Side-chain changes in a helical minibinder against a clostridial gp53-like domain

The site on this gp53-like domain-containing protein from Clostridia poses a problem of mixed chemistry. Its strands and loops present charged groups, amides and hydroxyls beside nonpolar side chains, so a binder must cover the greasy parts while replacing the water that polar groups give up. All structures and binding outcomes here are computed, not measured.

Target sequence: MGYSKFPDGTYIQWGFFGGTAMTNSNKNATRQVTFRENFAGTAPVSVLITPANANYLNGYCVDNIVVTGCRVILMGALAANTTYDSGFRWLAIGRWK

Starting binder sequence: MSNEELYKKAKAAALRYEEVAKKQDESRDVKIEEEVDEAYDEASRAGREYREEVGLSPEEYQRVKNRIAIEALEELKEEEQ

Backbone model:
């Protein structure tokens, strides 16, 4: 997990949410990301997701972004009878002041 | 229910969600996956109930969600000590 604080108040944090072998499914799954440190609530936080590798999920979504973390939604997989790595990298941008 | 009681209900639900979500660091059991989804739904519902009762604007609700999230996470860390 890493971070960079800029003098102008910009704060970037990033990490890796370890994946596990998942069998494909039409169900969504929830993953709670907790940031390394709380952002200041002086501006909205934005979160970017990068899958750890190619997988059969329909996608990754982010919601419930707060200064402490966010919810990442693993959108249900296509029916392919395949096991895949569900891990992802996350990057969050906000303010420290 | 008073606004204070609805706030405490929303915080308690957020704390339970954080507790259940943390179990995912240790296991990807189907039962844990279902628990996390159910706990999130409950926390979301409790937060919306508070928002509606108080009449919060979107910006006000975001600040409240930030506050609740901070408080719940702090309580989780205290419980682990």
């Amino acid at each position: 997990m890493g971070y960079s604080k800029f003098p102008d108040g910009t704060y970037i944090q990033w990490g890796f949410f370890g994946g596990t072998a998942m069998t494909n499914s039409n169900k969504n799954a929830t993953r709670q990301v907790t940031f390394r440190e709380n952002f200041a609530g002086t501006a909205p936080v934005s979160v970017l997701i990068t899958p750890a590798n190619a997988n059969y999920l329909n996608g990754y979504c982010v919601d419930n972004i707060v200064v402490t973390g966010c919810r990442v939604i693993l959108m249900g997989a296509l029916a392919a009878n395949t096991t895949y790595d569900s891990g992802f990298r996350w990057l969050a941008i906000g303010r420290w002041k | 229910m008073s606004n204070e009681e609805l706030y405490k209900k929303a915080k308690a639900a957020a704390l339970r969600y954080e507790e259940v979500a943390k179990k995912q660091d240790e296991s990807r059991d189907v039962k844990i996956e279902e628990e996390v989804d159910e706990a999130y739904d409950e926390a979301s519902r409790a937060g919306r109930e508070y928002r509606e009762e108080v009449g919060l604007s979107p910006e006000e609700y975001q600040r409240v969600k930030n506050r609740i999230a901070i408080e719940a996470l702090e309580e989780l860390k205290e419980e682990e000590q």

Each trial is compared with the parent sequence, meaning the best design so far. Changes come in pairs, so their individual contributions can only be inferred.

Trial 1 changes E to M at position 34 and Y to V at position 40, both in helix 2, and predicted affinity decreases sharply. Binder E34 forms a salt bridge with target K27, whereas uncharged methionine finds no lasting partner. Binder Y40 lies against target N64 and R71, but the shorter valine reaches only R71. A new hydrogen bond from binder Q24 to the target Q32 backbone apparently cannot compensate.

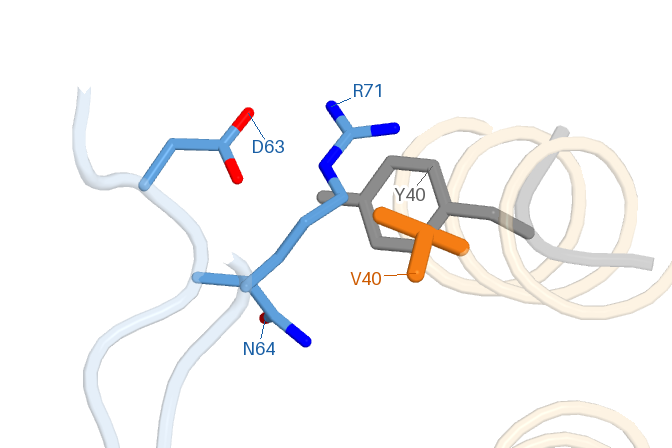
Y to V at position 40 near target D63, N64 and R71, with the old side chain gray, the new one orange and target residues blue. The close-ups each come from a single predicted structure, whose polar contacts are dashed; only those that persist from model to model count as bonds in the text.

Trial 2 combines Y to F at position 17 with A to G at position 69, giving a large decrease in predicted affinity. In helix 1, binder Y17 touches target T30 and hydrogen bonds to Q32; in helix 3, A69 meets target V66 and T68. The variant cannot be placed reliably. Phenylalanine lacks the hydrogen-bonding hydroxyl, while glycine removes a methyl group and may loosen the helix.

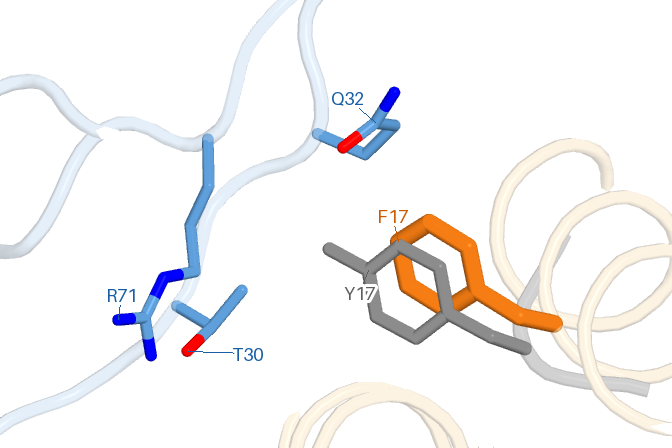
Y to F at position 17, beside target T30, Q32 and R71.

In trial 3, R to L at position 28 and Y to M at position 40 decrease predicted affinity steeply. Binder R28, in a loop, hydrogen bonds to the target G18 backbone and touches T20. Leucine keeps only the T20 contact, although it also removes a positive charge near target R31. Methionine retains the tyrosine's partners, target N64 and R71, but a flexible chain may cover them less well than a flat ring.

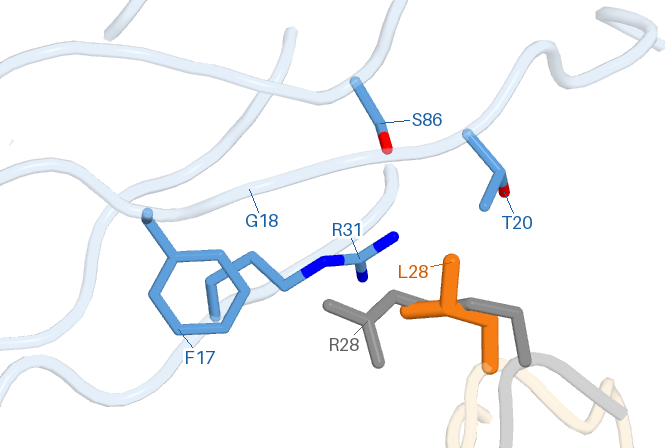
R to L at position 28, near target G18, T20 and R31.

Trial 4 introduces E to P at position 33 and K to N at position 65. Predicted affinity decreases greatly, and the binding arrangement becomes uncertain. Binder E33, in helix 2, forms a salt bridge with target R31 that proline cannot make, and proline may also distort the helix. Binder K65, in helix 3, only grazes target N64 and V66, so it has little contact to lose.

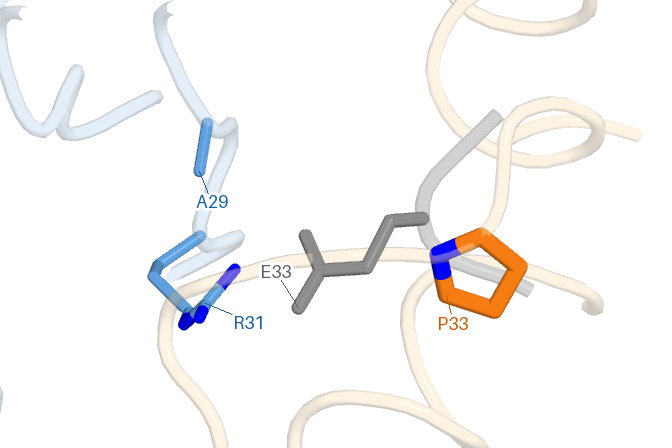
E to P at position 33, overlaid on the parent's pose near target A29 and R31.

With Y to W at position 17 and N to F at position 66, trial 5 shows a large decrease in predicted affinity. Binder N66, in helix 3, rests against target V67 and hydrogen bonds to its backbone, which a phenyl ring cannot do. Tryptophan is unlikely to reproduce the geometry of the bond from binder Y17 to target Q32. No dependable complex emerges to show whether crowding also contributes.

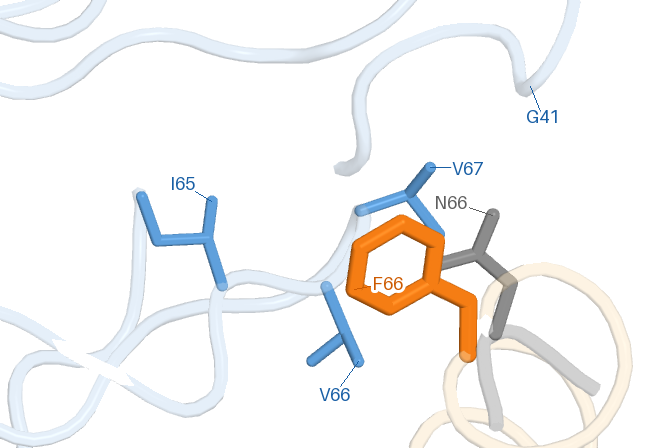
N to F at position 66, overlaid on the parent's pose near target G41, V66 and V67.

Trial 6 pairs Y to R at position 40 with A to G at position 69, and predicted affinity decreases sharply. The model cannot settle on a placement. Arginine would put a positive charge where the binder's tyrosine meets target R71, inviting repulsion, and glycine gives up the methyl that touches target V66 and T68.

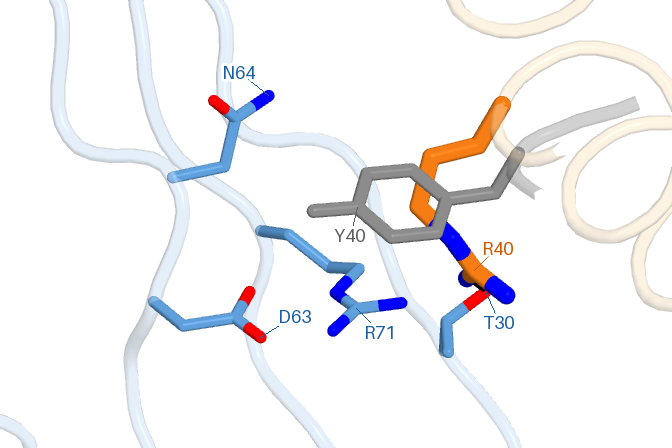
Y to R at position 40, near target D63, N64 and R71.

In trial 7, the changes are R to Y at position 28 and D to Y at position 37; predicted affinity decreases. Binder Y28 lies against target M22 and R31, giving up the arginine's bond to the G18 backbone. In helix 2, binder D37 hydrogen bonds to target T30, whereas Y37 touches N28 and bonds to the N28 and A29 backbone. Binder E33 also gains contacts with target A29 and the T30 backbone. The contacts alone do not explain why this exchange is unfavorable.

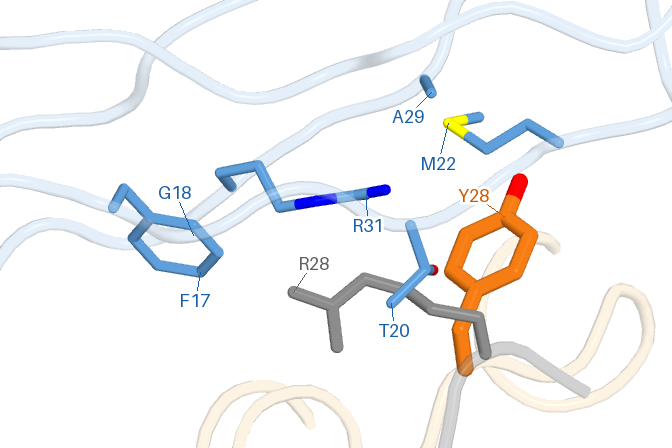
R to Y at position 28, near target G18, T20, M22 and R31.

Trial 8 tests E to V at position 33 with K to F at position 65. The decrease in predicted affinity is large, and no trustworthy structure results. Valine cannot pair with target R31 and is a poor helix former. Phenylalanine replaces the binder's peripheral lysine with a nonpolar ring that may remain exposed.

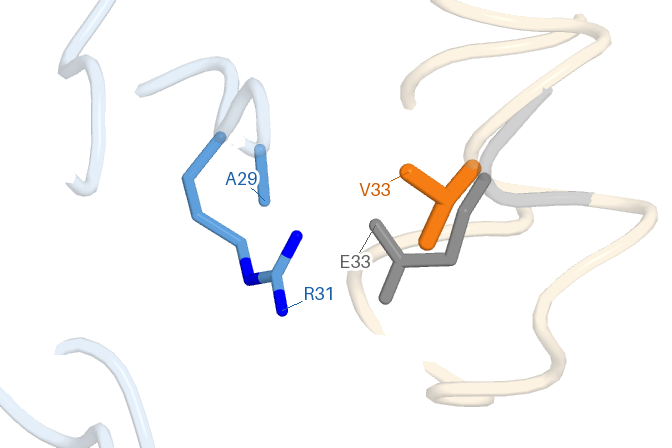
E to V at position 33, overlaid on the parent's pose near target A29 and R31.

A to V at position 21 and I to V at position 70 make up trial 9, in which predicted affinity decreases. In helix 1, binder V21 keeps the alanine's contact with target Q32. In helix 3, binder I70 rests on target V67, but the smaller valine meets T68 instead, and binder V36 loses touch with target T30. Poorer coverage of nonpolar V67 is a plausible cause.

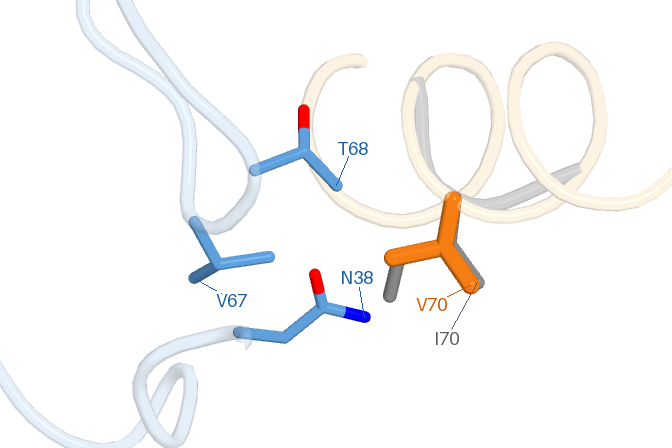
I to V at position 70, near target N38, V67 and T68.

Trial 10 changes A to Q at position 21 and D to L at position 37, and predicted affinity decreases greatly. Leucine is close to aspartate in size but cannot hydrogen bond to target T30. Glutamine may be too long for the space the binder's alanine occupies beside target Q32. The modelled complex is too uncertain to check either idea.

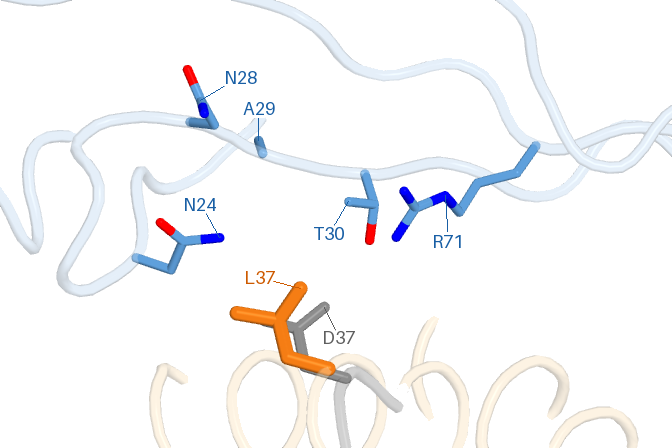
D to L at position 37, near target N28, A29 and T30.

In trial 11, V to H at position 36 and Q to Y at position 62 bring a steep decrease in predicted affinity, leaving the binder's position unresolved. Binder V36, in helix 2, touches target T30, and Q62, in helix 3, hydrogen bonds to the target I65 backbone. Both replacements are rigid rings, and tyrosine probably cannot put its hydroxyl where the glutamine amide sits.

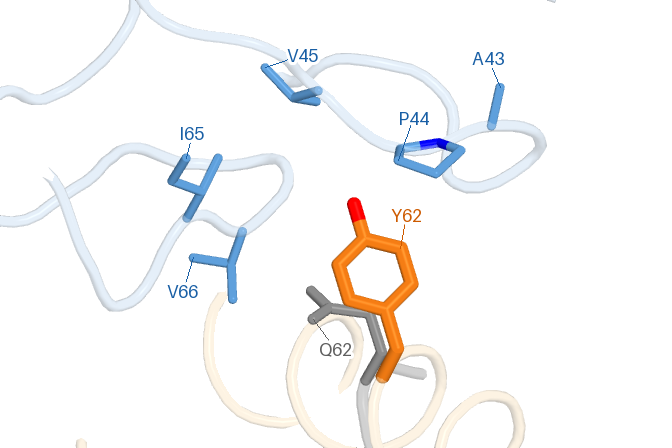
Q to Y at position 62, near target P44, I65 and V66.

Trial 12 combines E to T at position 18 with K to Y at position 65. Predicted affinity decreases sharply. Binder E18, in helix 1, only brushes target Q32, and threonine makes no persistent contact. Binder Y65 merely skims target V66, while binder V36 separates from target T30. These modest differences do not account for so large an effect.

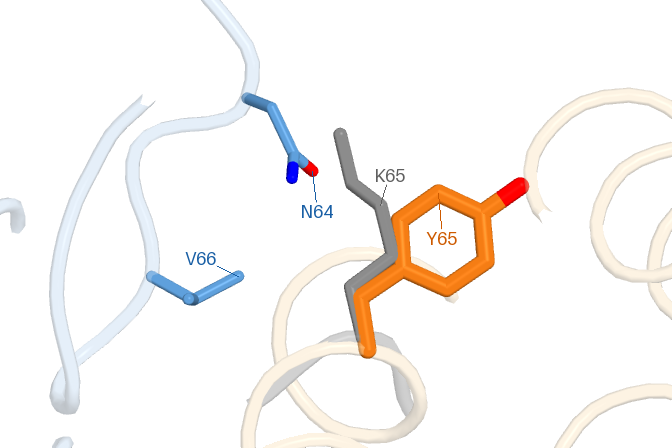
K to Y at position 65, beside target N64 and V66.

Trial 13 combines E to Y at position 18 with A to V at position 21. Predicted affinity increases. Binder Y18 lies against target Q32, turning the glutamate's glancing contact into a fuller one, and V21 maintains contact with the same residue. An aromatic face suits a flat amide, and the pair probably encloses Q32 more completely. Valine also appears in trial 9, so its value may depend on the accompanying change. This variant becomes the parent sequence.

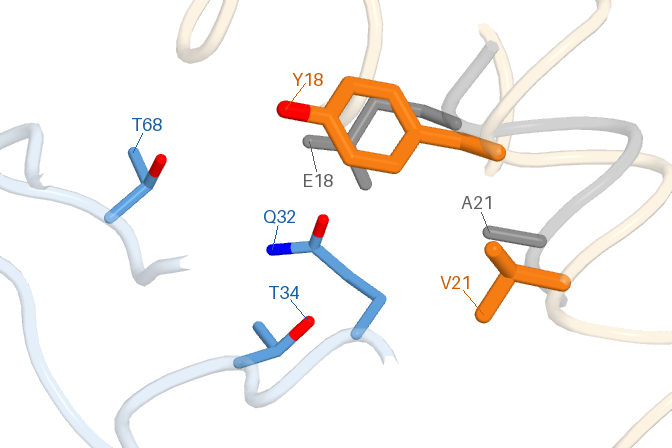
E to Y at position 18 and A to V at position 21, near target Q32, T34 and T68.

For trial 14, E to I at position 33 and N to M at position 66, the decrease in predicted affinity is large. In the current parent, binder E33 pairs with target R31, and binder N66 hydrogen bonds to the backbone of target T42 and V67. Nonpolar replacements cannot preserve these interactions, which may be why no credible complex is obtained.

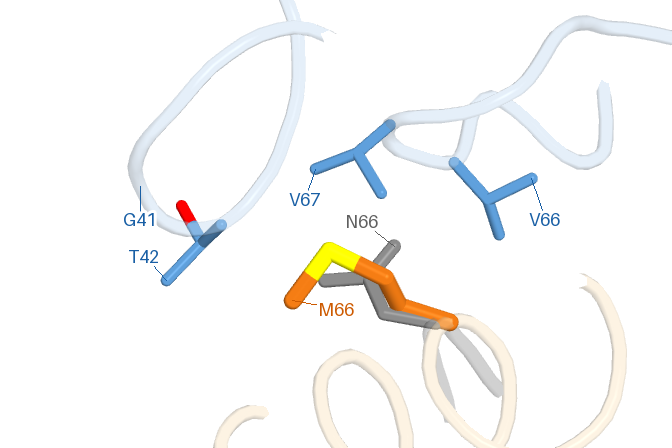
N to M at position 66, overlaid on the parent's pose near target T42, V66 and V67.

Trial 15 makes V to S at position 36 and A to L at position 69, and predicted affinity decreases greatly. Serine does not sustain the valine's contact with target T30. Leucine meets target V66 instead of the alanine's partner, T68. The binder shifts and its Y18 leaves target Q32, suggesting that leucine is too bulky for this close approach.

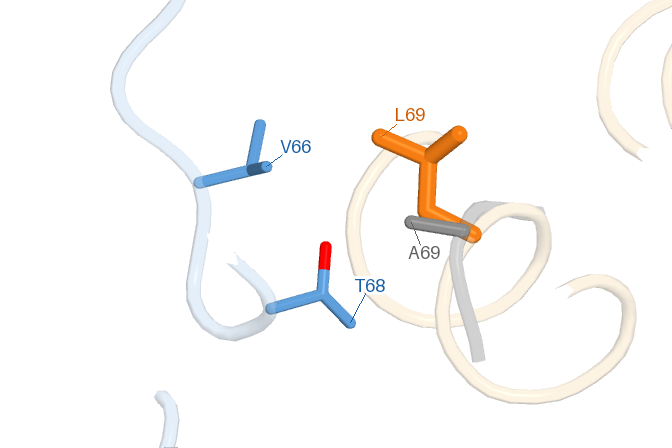
A to L at position 69, beside target V66 and T68.

In trial 16, Y to W at position 18 and V to M at position 36 decrease predicted affinity. Tryptophan keeps the contact with target Q32, while methionine trades target T30 for R31. Binder Q24 gains contacts with target F17 and Q32, including a backbone hydrogen bond to Q32. The larger side chains may fit less well, but the contacts offer no clear explanation.

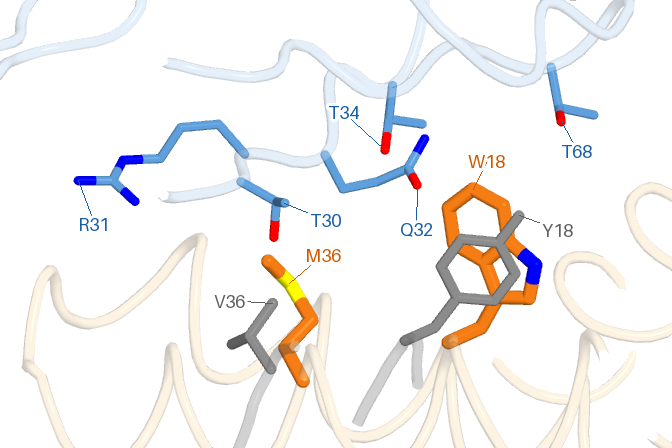
Y to W at position 18 and V to M at position 36, near target T30, R31 and Q32.

With E to D at position 33 and A to S at position 69, trial 17 shows an increase in predicted affinity. Aspartate keeps the salt bridge to target R31 on a shorter, less flexible side chain. Serine stays small, touches target V66 and T68, and adds a hydrogen bond to T68. Binder N66 gains contact with target V66, while binder V36 loses T30. The new bond and the shorter acid could each contribute, and both changes are kept.

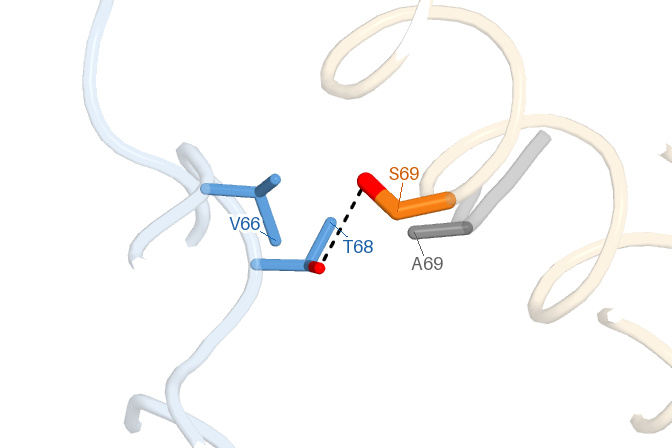
A to S at position 69, beside target V66 and T68.

This variant is the best overall. It differs from the start by Y18, V21, D33 and S69, has higher predicted affinity, and forms a confidently modelled interface.

Final binder sequence: MSNEELYKKAKAAALRYYEVVKKQDESRDVKIDEEVDEAYDEASRAGREYREEVGLSPEEYQRVKNRISIEALEELKEEEQ

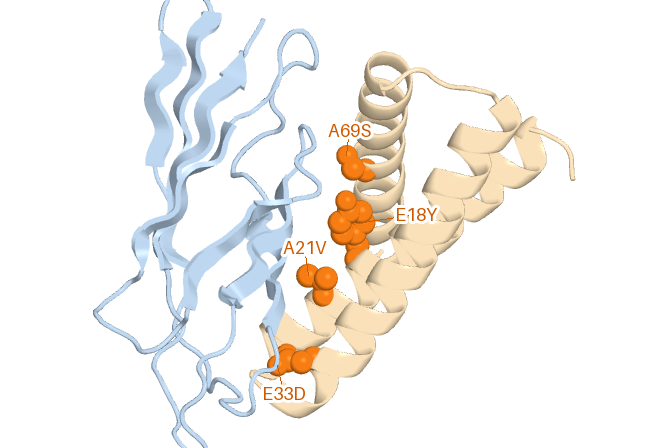
The final complex, with the target pale blue, the binder pale orange and side chains that differ from the start as orange spheres.

On the target's strands, the predictions favor surrounding Q32 with a hydrogen-bonding tyrosine at binder position 17, another tyrosine at 18 and a compact valine at 21. They favor an acid at 33 for target R31, aspartate at 37 to bond with T30, and tyrosine at 40 across N64 and R71. Along the target loop from I65 to T68, they favor amides at binder positions 62 and 66 for backbone hydrogen bonds, a small hydroxyl side chain at 69, and nonpolar cover from I70 and the untested L73.

Although every comparison involves paired changes, the predictions argue against nonpolar substitutes at binder positions 33, 37 and 66, glycine or bulky leucine at 69, and a positive charge facing target R71. They favor preserving the polar pairings and filling in around them with side chains sized to the space.